# A nanobody against tropomodulin-2-like, one substitution at a time

The starting design is a nanobody (VHH) modelled against a helix, loop and strand of tropomodulin-2-like from Anneissia japonica.

Target: MEPENNLDVDKALKQVQENDPELTSLNMNNIKNIPIPTLISLSEALHKNTHLKTLSMASTDLTDRIAKALGEAIEANTALTCLNLESNFITGTGIQAIMKALLNNETLSELRIANQ

Starting nanobody: QVQLVESGGGLVQAGGSLRLSCAASGSLSSSSIMGWYRQAPGKQRELVAAILRSGITYYADSVKGRFTLSRDNAKNTVYLQMNSLKPEDTAVYYCNVRNGGFYWGQGTQVTVSS

Numbering is sequential along each chain, with no antibody scheme. At the target's helix, CDR2 places L52 against M99, I56 against I95, and Y58 against M99, K100 and L103. The binder's T57 backbone hydrogen-bonds to Q96, and framework L47 meets L103.

At the target's loop, framework R45 forms a salt bridge with E106. In CDR3, R98 hydrogen-bonds to the backbone of target L102, N105 and L108, G100 pairs backbones with S109, and F102 covers E106 through S109. At the strand, CDR1 sets S31 against R112 and I33 against L111.

All structures and outcomes here come from computing and comparing predicted complexes, and none is measured.

## 1. S54D

Problem: Is the S54D candidate predicted to retain less affinity than the starting design?

Solution: Yes, it is predicted to retain less. Neither serine nor aspartate at this CDR2 position contacts the target steadily. Elsewhere, binder S31, G100 and F102 lose their contacts with target R112, S109 and L108, respectively, suggesting an indirect effect.

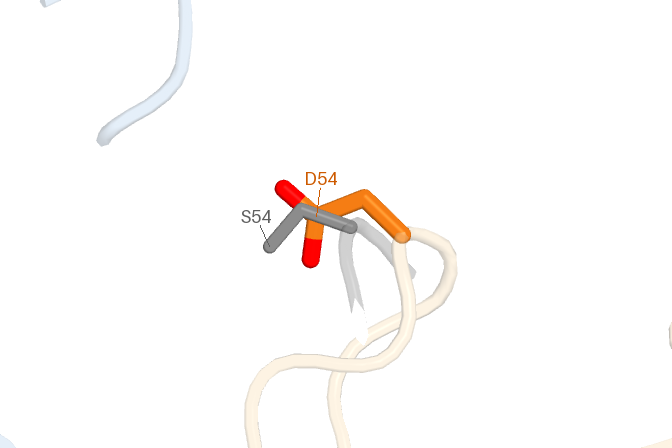
S54D, with the old side chain gray and the new one orange; target residues, blue in other close-ups, are too distant to be drawn. Dashes in these pictures mark polar contacts in a single prediction; the discussion ignores those that don't recur across predictions.

## 2. G101P

Problem: What is G101P likely to do to binding?

Solution: Likely diminish it. Like glycine, proline here in CDR3 only grazes target S109, but the pose shifts. Binder I33 moves from target L111 to M99, binder L52 leaves M99, and G100 loses its backbone hydrogen bond. Proline's rigid ring may distort the loop.

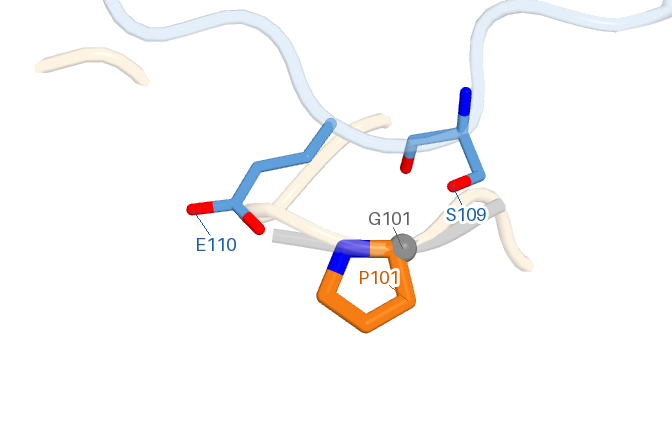
G101P near target S109 and E110, with the old binder laid onto the new pose.

## 3. S31I

Problem: Can you tell me what S31I does to predicted affinity?

Solution: It lowers it sharply. The CDR1 serine rests against target R112, whereas the isoleucine candidate cannot be placed reliably. A branched hydrocarbon may suit this charged neighbourhood poorly.

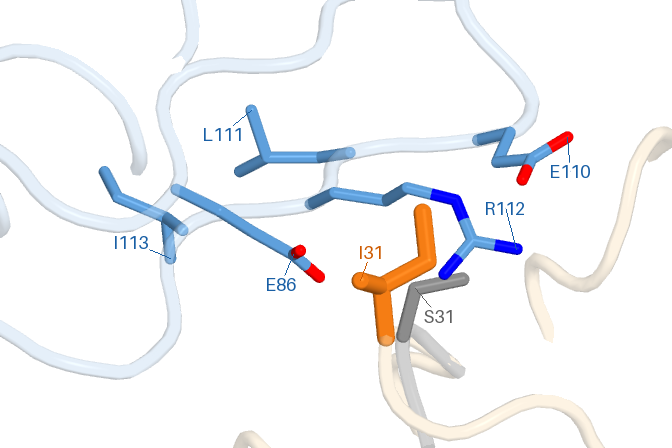
S31I laid onto the earlier pose, with target E86 and E110 through I113.

## 4. S31L

Problem: Which direction does modelled binding move with S31L?

Solution: Steeply downward. Leucine replaces the serine beside target R112, and again no dependable pose emerges. Leucine branches farther from the backbone than isoleucine, so their shared nonpolar character is a likelier cause than the branch point.

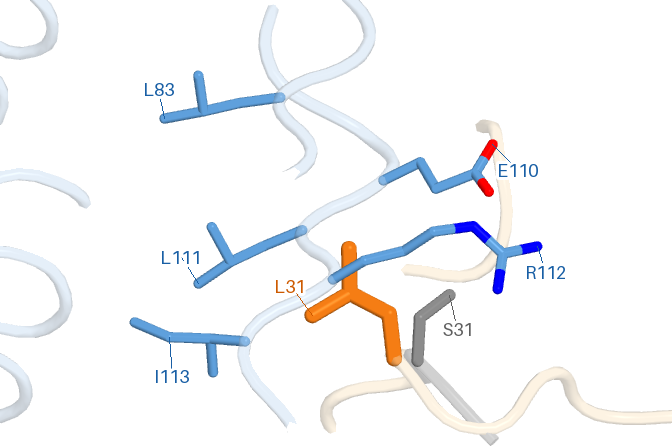
S31L laid onto the earlier pose, with target L83 and E110 through I113.

## 5. F102K

Problem: Is the F102K candidate expected to retain less affinity than the best design so far?

Solution: Yes, less is expected. Lysine trades the CDR3 ring's packing along target E106 through S109 for a salt bridge with E106. The pose shifts, and binder Y58 gains contact with target Q96, but T57 and G100 lose their backbone hydrogen bonds. The new charge pair apparently cannot repay these losses.

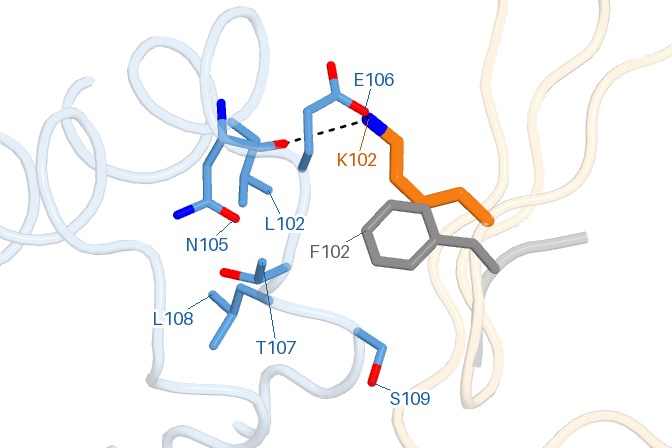
F102K with target L102 and N105 through S109.

## 6. L52F

Problem: What is L52F likely to do to binding?

Solution: Likely weaken it. In CDR2, phenylalanine keeps leucine's contact with target M99 and also reaches L111 and I113, while binder R98 stops packing against target S109. The ring may crowd the fit even as it touches more hydrophobic surface.

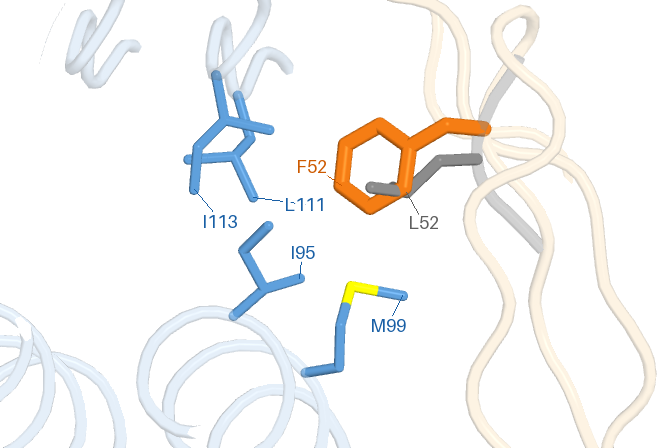
L52F with target I95, M99, L111 and I113.

## 7. I51F

Problem: What does I51F do to computed affinity?

Solution: It lowers it greatly. I51 in CDR2 only brushes target M99, yet the candidate has no trustworthy pose. This position usually faces a nanobody's core, so a bulky ring may disturb the support for CDR2.

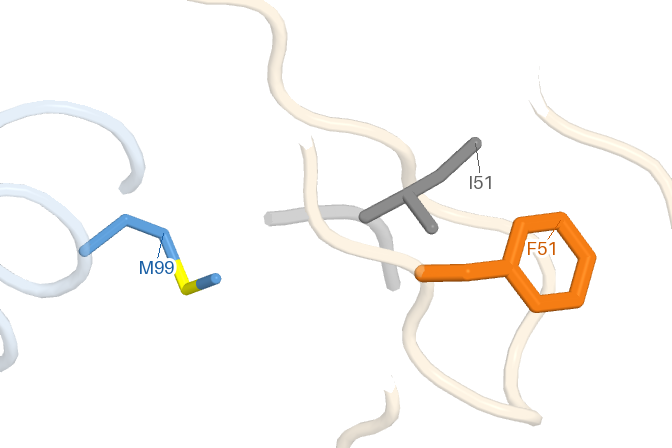
I51F with target M99.

## 8. S31Q

Problem: Which direction does predicted binding move with S31Q?

Solution: It stays about flat, and serine is kept. Glutamine preserves the contact with target R112 and adds hydrogen bonds to E86 and the backbone of I113 and A114. The cost of immobilizing it and stripping away its water may offset these bonds. Its acceptance suggests that polarity matters more than size here.

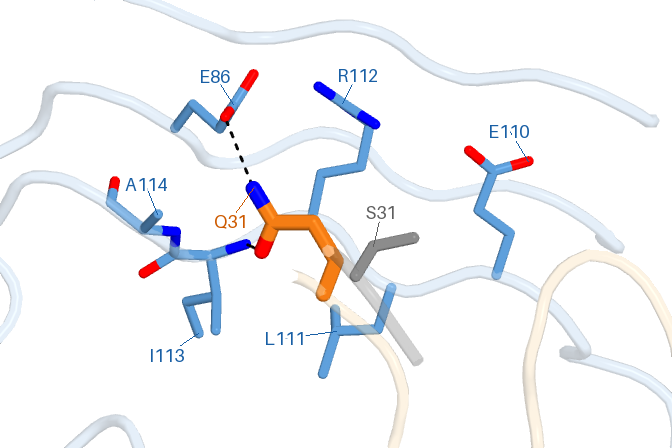
S31Q with target E86 and E110 through A114.

## 9. G101S

Problem: Does the G101S candidate retain less predicted affinity than the best design so far?

Solution: No, it retains about the same, and glycine stays. Both residues merely skim target S109. This CDR3 position seems to accept a small side chain that spares it proline's backbone constraint.

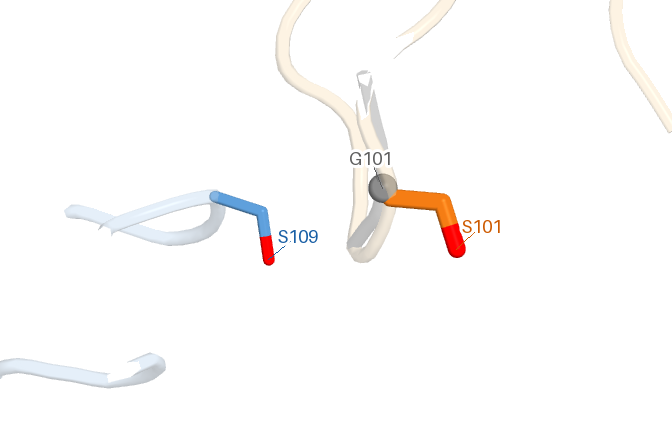
G101S with target S109.

## 10. G100D

Problem: What is G100D likely to do to binding?

Solution: Likely reduce it. Glycine's backbone hydrogen bond with target S109 gives way to a glancing contact, and binder R98 also loses its packing there. Glycine's flexibility may be what lets the backbones meet.

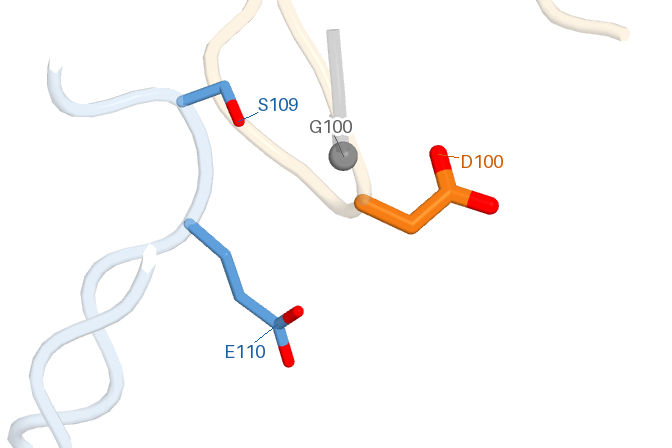
G100D with target S109 and E110.

## 11. N99S

Problem: Can you tell me what N99S does to predicted affinity?

Solution: It raises it, and N99S is carried forward in the best design so far. In CDR3, asparagine lightly touches target S109, and serine lightly touches S109 and E110. Binder F102 meanwhile comes away from target T107, L108 and S109. These contacts do not explain the gain.

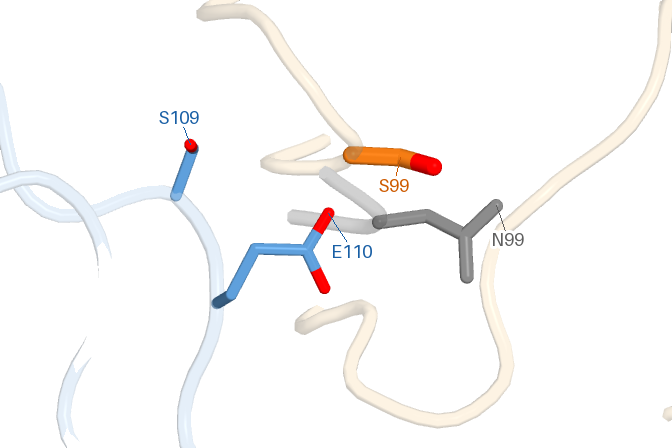
N99S with target S109 and E110.

## 12. I33L

Problem: Which direction does computed binding move with I33L?

Solution: Downward. In the best design so far, this CDR1 isoleucine nestles against target L102 and L111, whereas leucine only grazes M99 and L102. The residues are isomers, so shape probably makes the difference.

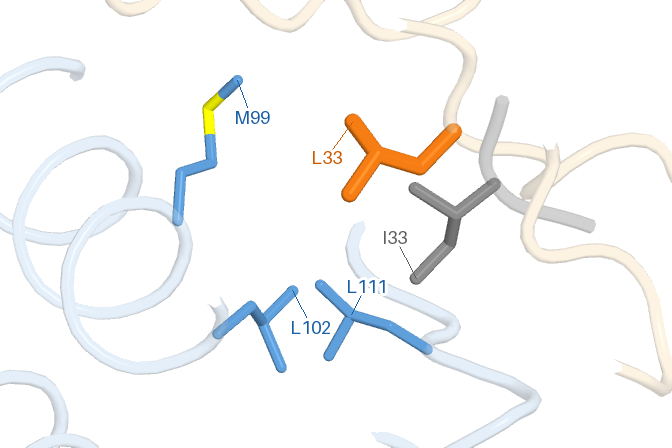
I33L with target M99, L102 and L111.

## 13. L52F

Problem: With S99 in place, is the L52F candidate predicted to retain less affinity than the best design so far?

Solution: Yes, the prediction is again lower. Phenylalanine keeps the contact with target M99 and adds I113, this time with nothing lost elsewhere. The contacts leave the decline unexplained, though its recurrence suggests that leucine fits the space better.

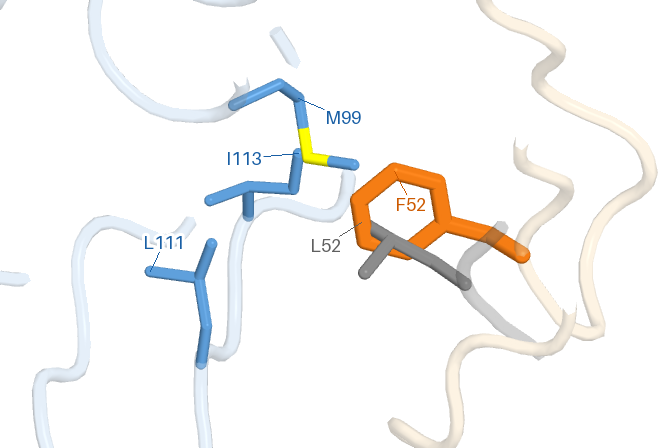
L52F with target M99, L111 and I113.

## 14. I51P

Problem: What is I51P likely to do to binding?

Solution: Likely diminish it severely. Isoleucine hardly reaches target M99, but with proline the binder's placement becomes uncertain. Proline removes a backbone hydrogen-bond donor and can disrupt a strand. Together with I51F, this suggests a structural role for I51.

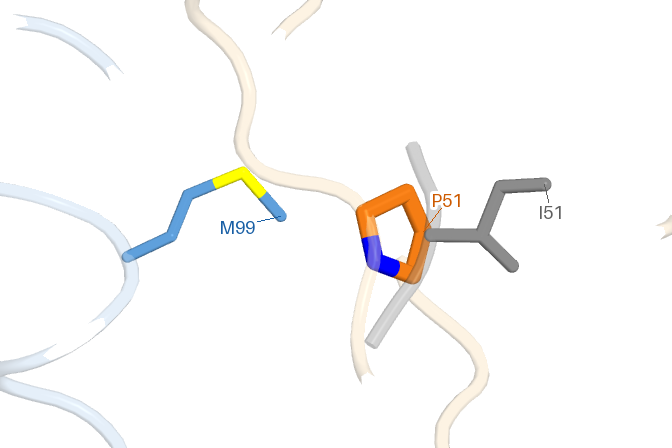
I51P laid onto the earlier pose, with target M99.

## 15. F102T

Problem: What does F102T do to modelled affinity?

Solution: It raises it greatly, and F102T joins N99S in the best design so far. By now the phenylalanine rests only on target E106, and threonine instead hydrogen-bonds to that residue's backbone. Framework W104 also settles against E106, although binder R98 loses its hydrogen bond to target L102. A small polar side chain may suit this loop better and leave room for the tryptophan.

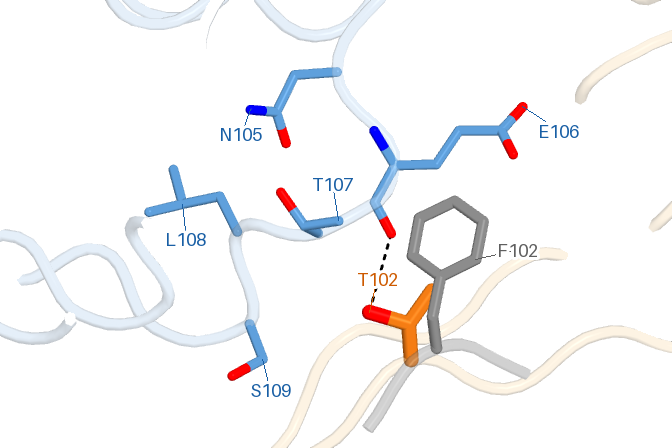
F102T with target N105 through S109.

## 16. R98I

Problem: Which direction does predicted binding move with R98I?

Solution: Far downward. The CDR3 arginine lies against target L102, E106 and S109 and hydrogen-bonds to the N105 side chain and the backbone of N105 and L108. Isoleucine meets M99 and L102 in a different pose. Its side chain cannot donate hydrogen bonds, so the binder probably loses its anchor on the loop.

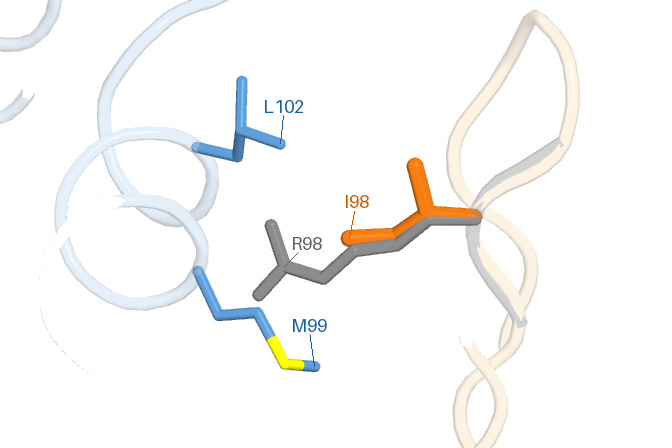
R98I with target M99 and L102, the old binder laid onto the new pose.

## The final design and what the predictions favor

The overall best design carries N99S and F102T. It is predicted to bind far better than the starting design, and its interface is modelled with confidence.

Final nanobody: QVQLVESGGGLVQAGGSLRLSCAASGSLSSSSIMGWYRQAPGKQRELVAAILRSGITYYADSVKGRFTLSRDNAKNTVYLQMNSLKPEDTAVYYCNVRSGGTYWGQGTQVTVSS

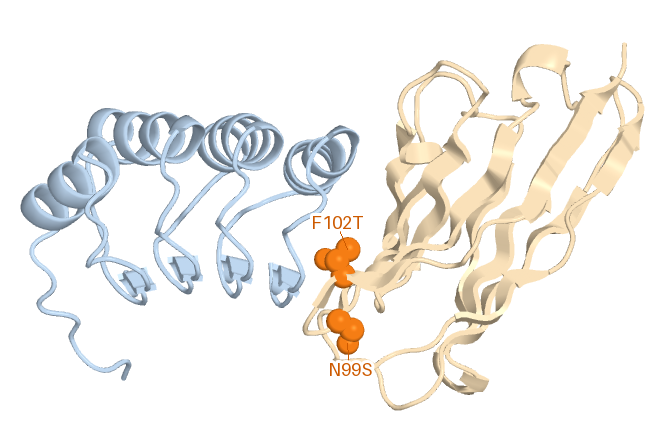
The whole final complex, with the target pale blue, the binder pale orange and the substituted side chains S99 and T102 as orange spheres.

At the target's loop, the predictions favor polar contacts, especially with the backbone: arginine at binder position 98 for N105 and L108, glycine at 100 for S109, and threonine at 102 for E106. Serine is preferred to asparagine at 99. The framework contributes too, with R45 and W104 meeting target E106 and Y37 hydrogen-bonding to the backbone of target L102.

Along the helix and strand, they favor well-fitted aliphatic side chains: isoleucine at binder position 33 for L102 and L111, and leucine at 52 for M99. Binder L47, I56, T57 and Y58 complete the contact with the helix, though no candidate tests them. Position 31 fares best with a polar residue, and 51 with isoleucine.

The predictions argue against branched hydrophobic residues at binder position 31, leucine at 33, phenylalanine at 51 or 52, proline at 51 or 101, aspartate at 54 or 100, isoleucine at 98 and lysine at 102. Extra contacts alone do not ensure better predicted binding, so a substitution should also preserve the pose and the fit of its neighbours.